The target is a transcriptional regulator of the ArsR family from Bacillota, and the sequence used here may be just one domain of it. The binding site is largely helical, with nonpolar side chains bordered by polar and charged ones, and takes in some neighbouring loops.

Target sequence: MRKCKFRMSKIASEFKKCKGAFIALGDETRQQIILALLESDCRGIRVGEITEKTNLSRPAVSHHLKILKEAGIINMRREGTKNYYFVDADQSQWKRILELVQLIYKAACDIKENDSRKEEPW

The binder is a 70-residue minibinder with three helices.

Starting design: PITRQEKAAILAILALIRFANFIANGKEVDEDDERKVLRILARIFDDDVDEDDEEELREINRRLERRARQ

Structures and effects alike are computed, not measured: each effect comes from comparing how a structure prediction model rates the interfaces. Every variant carries one mutation in the binder and is compared with the parent sequence, meaning the best design so far.

What does Asn21Gln do? Asn21, in the binder's first helix, only grazes Gly26 and Gln31 of the target. The variant ranks better and becomes the parent sequence. Gln21 hydrogen-bonds to the target's Gly26 backbone and to Gln31, probably because an extra methylene brings the same amide group within reach of them.

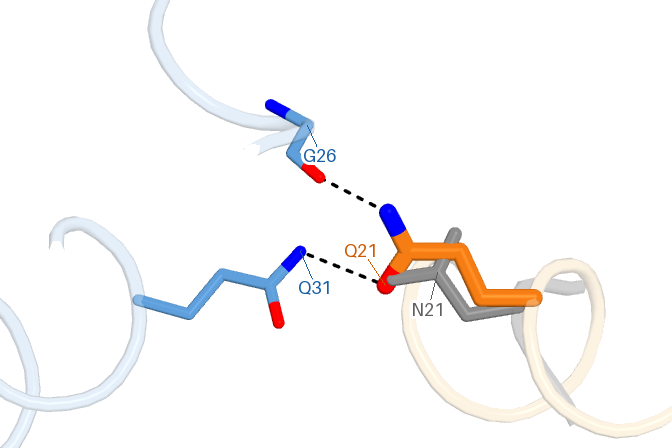
Asn21Gln beside target Gly26 and Gln31, with the old side chain in gray, the new one in orange and the target's residues in blue. Here and below, any dashes link polar atoms that lie close in one sampled model; the description keeps to bonds found in a majority of the models.

How does Phe45Val compare? Phe45, in the second helix, lies against the target's Leu98, Val101, Gln102 and Tyr105. Predicted affinity decreases, and the parent sequence stays. The model cannot place this variant with confidence, so its contacts are unknown, but valine is plausibly too small to cover the surface that the ring spans.

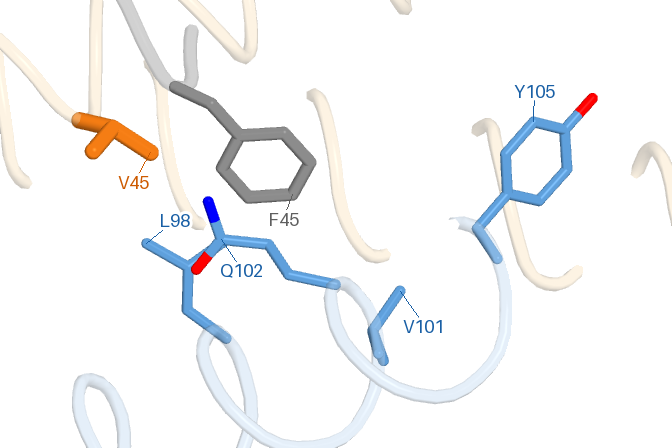
Phe45Val with target Leu98, Val101, Gln102 and Tyr105.

What is the effect of Glu65Pro, in the third helix? Glu65 rests on the target's Gln32. The ranking is essentially unchanged, and the mutation is not kept. Pro65 just brushes target Glu28, while the binder's Gln21 gains packing against Gly26. The glutamate's contact seems to contribute little, or else the changes offset each other.

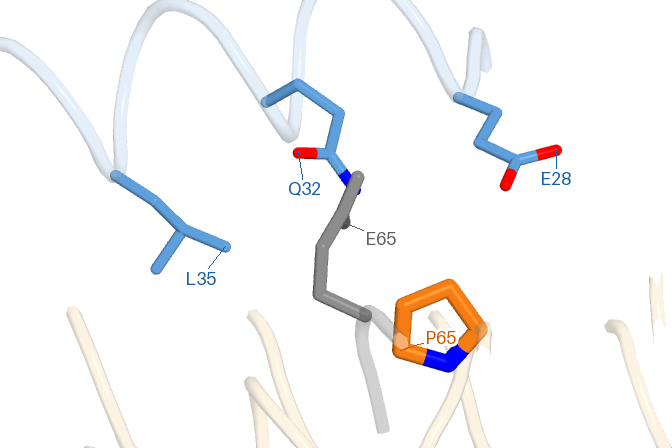
Glu65Pro near target Glu28, Gln32 and Leu35.

What happens with Leu11Met? Leu11, in the first helix, packs against the target's Leu38. The variant is about as good a predicted binder as the parent sequence, which is retained. Met11 makes only faint contact with Leu38, yet a long, flexible nonpolar chain appears to be an adequate substitute.

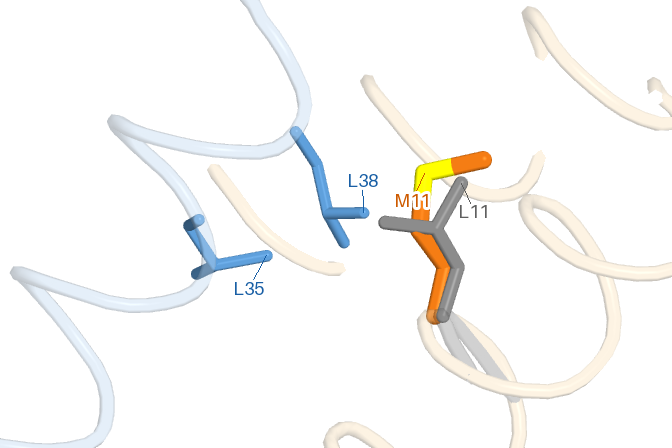
Leu11Met alongside target Leu35 and Leu38.

And Ile13Met, two residues along? Ile13 sits against a hydrophobic cluster of the target formed by Trp94, Ile97 and Leu98. This variant underperforms badly in silico and is dropped. No reliable binding arrangement emerges, so one can only infer that the cluster favors isoleucine's compact, branched shape over a flexible chain.

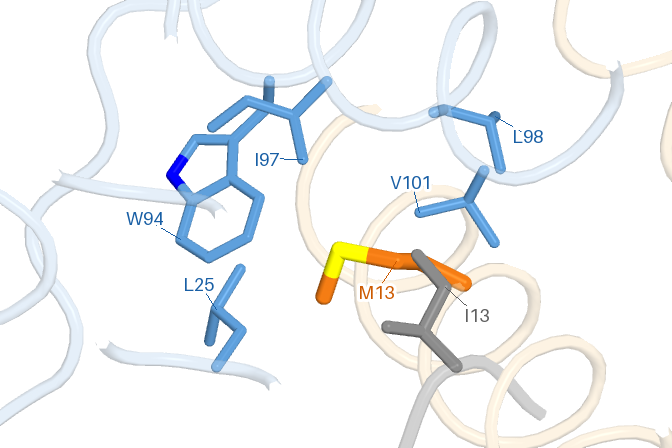
Ile13Met with target Leu25, Trp94, Ile97, Leu98 and Val101.

How does Ile44Trp fare? Ile44, in the second helix, is at the very edge of contact with the target's Leu98. The variant ranks worse and is set aside. Its placement on the target is uncertain. The bulky indole may not fit here, a reminder that light contact need not mean spare room.

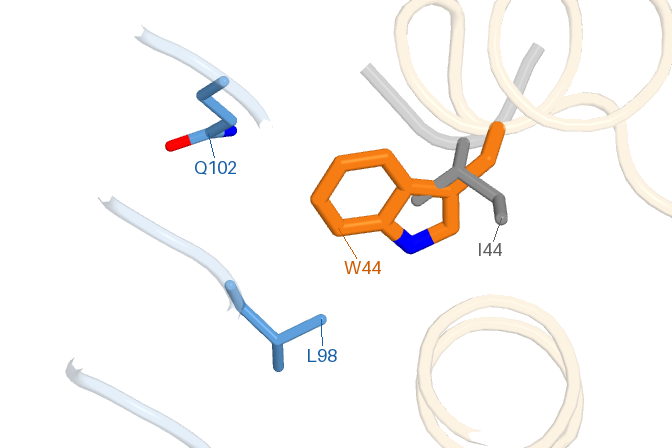
Ile44Trp near target Leu98 and Gln102.

What follows from Ile10Pro? Ile10, in the first helix, contacts the target's Leu38 and Trp94. Predicted affinity increases, and the mutation joins Gln21 in the parent sequence. Pro10 keeps those partners and adds target Val87. The binder's Lys7 now packs against Leu38 and hydrogen-bonds to the backbone of target Leu38 and Ser40, while binder Ile2 leaves target Ala89 and binder Leu14 leaves target Ile34. Proline usually disturbs a helix, but here its compact ring may let this end of the binder settle more closely on the target.

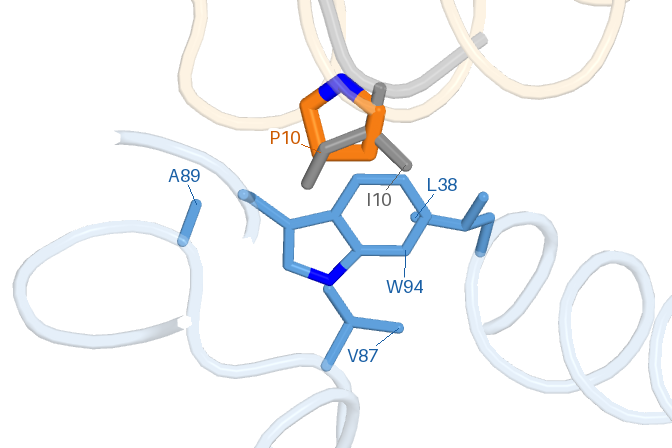
Ile10Pro among target Leu38, Val87, Ala89 and Trp94.

What about Phe45Asn? The phenylalanine still covers the target's Leu98, Val101, Gln102 and Tyr105. The variant is a poorer predicted binder, so Phe45 remains. Asn45 touches and hydrogen-bonds to Gln102 but gives up the rest of the patch. The binder's Ala9 also loses Leu98, although its Pro10 gains target Ala89. Together with the valine result, this suggests that broad nonpolar coverage matters more here than a hydrogen bond.

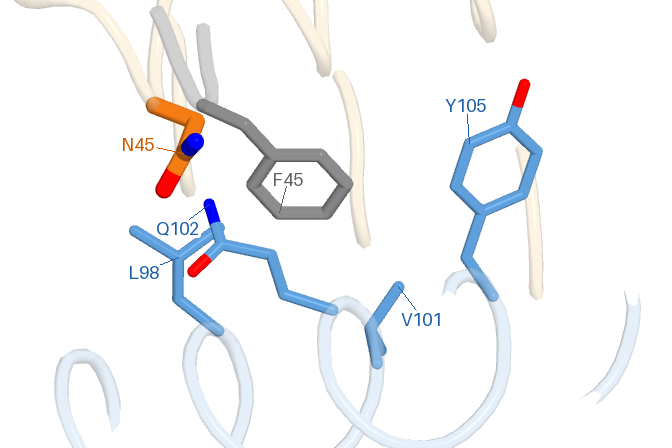
Phe45Asn with target Leu98, Val101, Gln102 and Tyr105.

What does Arg58Gln bring? Arg58, in the third helix, donates a hydrogen bond to the backbone of the target's Leu38. Predicted affinity holds about level, and the parent sequence is unchanged. Gln58 preserves that bond and also leans on target Glu39, so the positive charge appears dispensable.

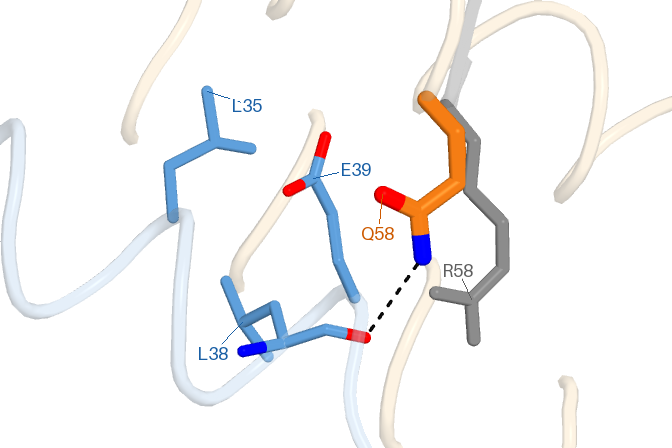
Arg58Gln beside target Leu35, Leu38 and Glu39.

How does Pro10Ala turn out? Pro10 nestles against the target's Leu38, Val87 and Trp94. The variant underperforms in silico, and proline stays. Ala10 retains Leu38 and Trp94 but misses Val87, while the binder's Ile2 regains target Ala89. Isoleucine also lacks the Val87 contact, so proline's advantage probably comes from its particular shape and backbone geometry, since merely being small is not enough.

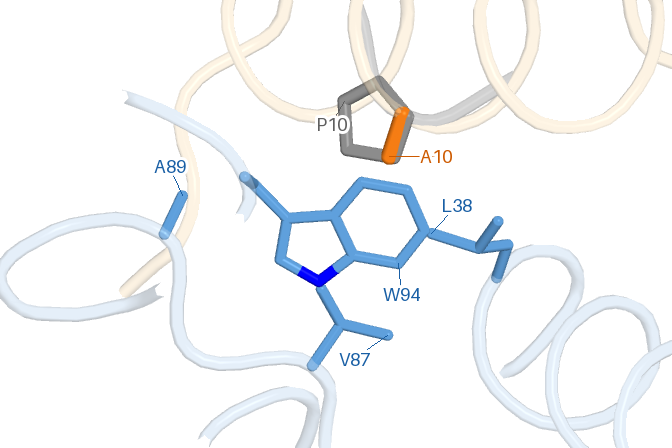
Pro10Ala among target Leu38, Val87, Ala89 and Trp94.

What is the result of Leu11Ala? In the parent sequence, Leu11 still presses on the target's Leu38. Predicted affinity decreases, and the mutation is discarded. Ala11 hardly reaches Leu38, which also loses its packing with binder Pro10 and its backbone hydrogen bond with binder Arg58. A longer side chain, whether leucine or methionine, may help seat the neighbouring residues.

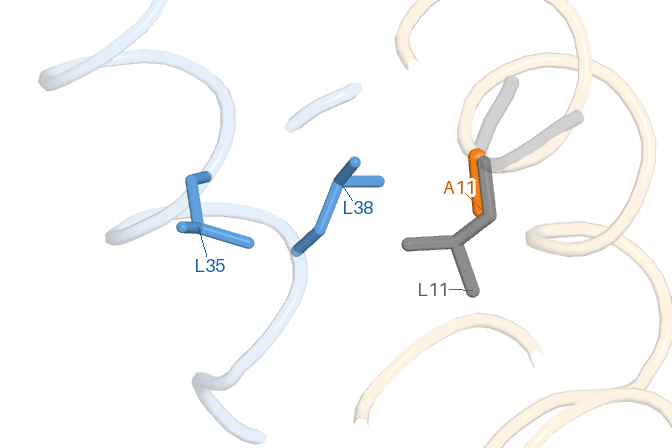
Leu11Ala alongside target Leu35 and Leu38.

And Leu11Ile, at the same position? This exchanges the leucine on target Leu38 for its isomer. The variant ranks far worse, leaving the parent sequence in place. Ile11 still packs against Leu38, but the binder's Lys7 loses its hold on target Leu38 and Ser40. These contacts may not account for so large a drop. Isoleucine branches next to the backbone, unlike leucine and methionine, and that could crowd this spot.

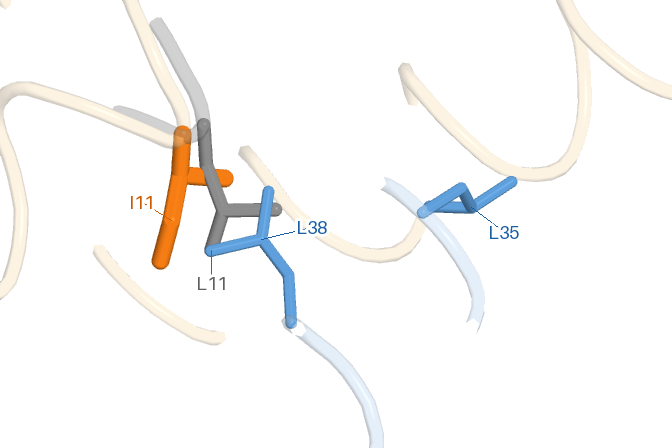
Leu11Ile alongside target Leu35 and Leu38.

What does the opposite exchange, Ile13Leu, do? Ile13 meets the target's Trp94, Ile97 and Leu98. The result is a poorer predicted binder, and it is not carried forward. Leu13 keeps those neighbours and even reaches target Val101, but the binder's Lys7 again comes away from target Leu38 and Ser40. As with methionine, losing isoleucine's shape may alter how the helix sits, whatever is gained locally.

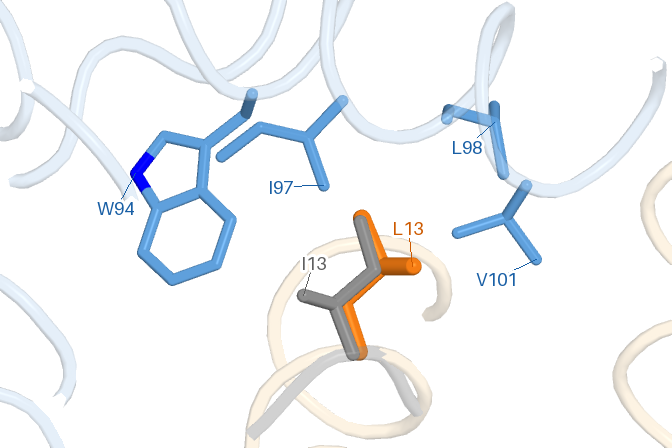
Ile13Leu with target Trp94, Ile97, Leu98 and Val101.

How does Ala42Pro perform? Ala42, in the second helix, makes glancing contact with the target's Tyr105. The variant outperforms the parent sequence in silico and replaces it. Pro42 packs against Tyr105, and the binder's Arg58 gains a salt bridge to target Glu39. Proline rings often pair well with aromatic side chains, which may explain the gain. The binder's Lys7 loses target Leu38 and Ser40 here too, so that loss alone does not determine the outcome.

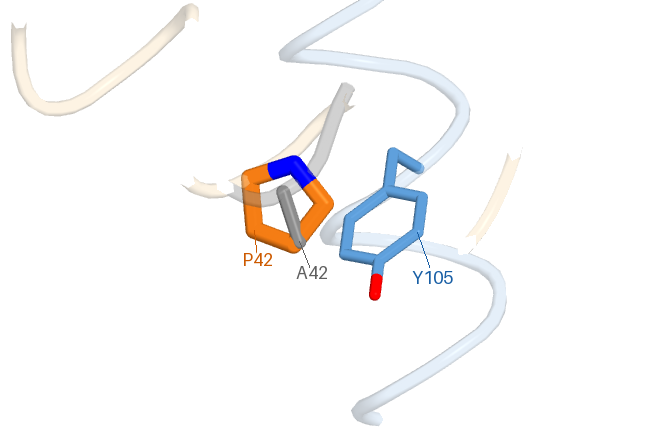
Ala42Pro next to target Tyr105.

What comes of Ile2Leu? Ile2, in the binder's opening loop, has no consistent partner on the target at this stage. The variant ranks about the same and is not adopted. Leu2 touches target Asp90, but a nonpolar group on a probably mobile loop has little to gain from a carboxylate.

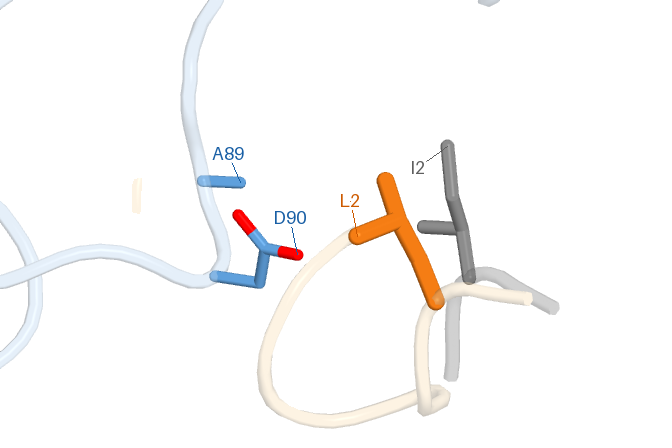
Ile2Leu near target Ala89 and Asp90.

What happens with Arg58Phe? Arg58 now has both a hydrogen bond to the target's Leu38 backbone and a salt bridge to its Glu39. Predicted affinity increases, and the variant becomes the parent sequence. Phe58 trades those polar bonds for packing against Leu38 and Glu39, and the binder's Lys7 recovers its contacts with target Leu38 and Ser40. Since glutamine only matches arginine, the ring's broad nonpolar face is the likely advantage, perhaps helped by the return of Lys7.

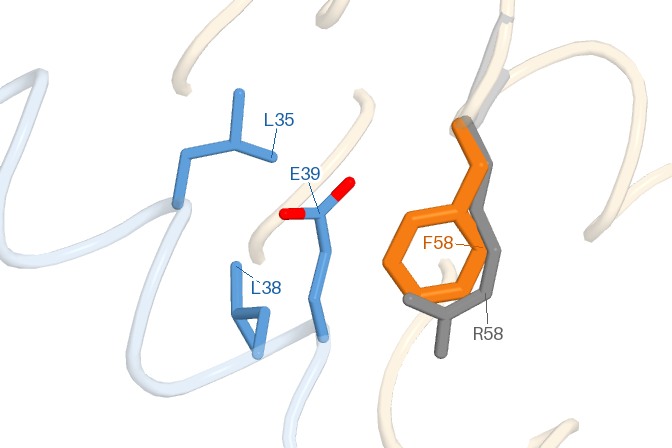
Arg58Phe beside target Leu35, Leu38 and Glu39.

The best design overall carries Ile10Pro/Asn21Gln/Ala42Pro/Arg58Phe. It ranks far better than the starting design, and its interface is predicted with confidence.

Final design: PITRQEKAAPLAILALIRFAQFIANGKEVDEDDERKVLRILPRIFDDDVDEDDEEELFEINRRLERRARQ

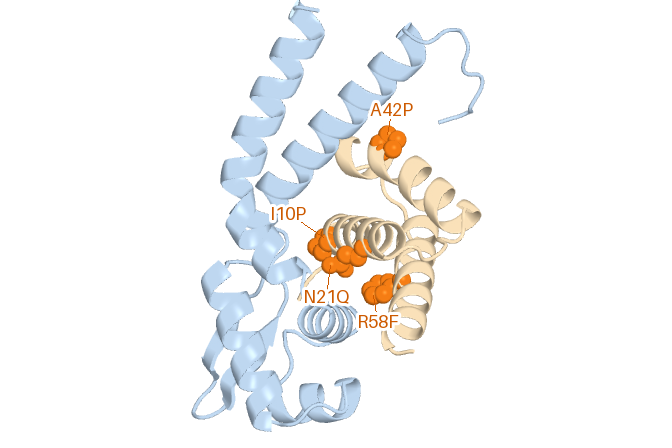
The whole final complex, with the target in pale blue, the binder in pale orange and the side chains that differ from the start as orange spheres.

For this target, the predictions favor a closely fitted nonpolar core. In the binder's first helix, that means proline at 10 against target Leu38, Val87, Ala89 and Trp94, leucine or methionine at 11 beside Leu38, and isoleucine at 13 on Trp94, Ile97 and Leu98. In the second helix, they favor phenylalanine at 45 across target Leu98, Val101, Gln102 and Tyr105, with proline at 42 on Tyr105. In the third, phenylalanine at 58 suits target Leu38 and Glu39. The polar position that stands out is 21, where glutamine reaches the target's Gly26 backbone and Gln31. Binder positions 2 and 65 seem more forgiving, though each is probed only once.

The predictions argue against small or polar replacements at binder position 45, tryptophan at 44, alanine at 10 or 11, isoleucine at 11, and leucine or methionine at 13. At positions 11 and 13, even a swap between isomers lowers predicted affinity, so shape appears to matter as much as hydrophobicity.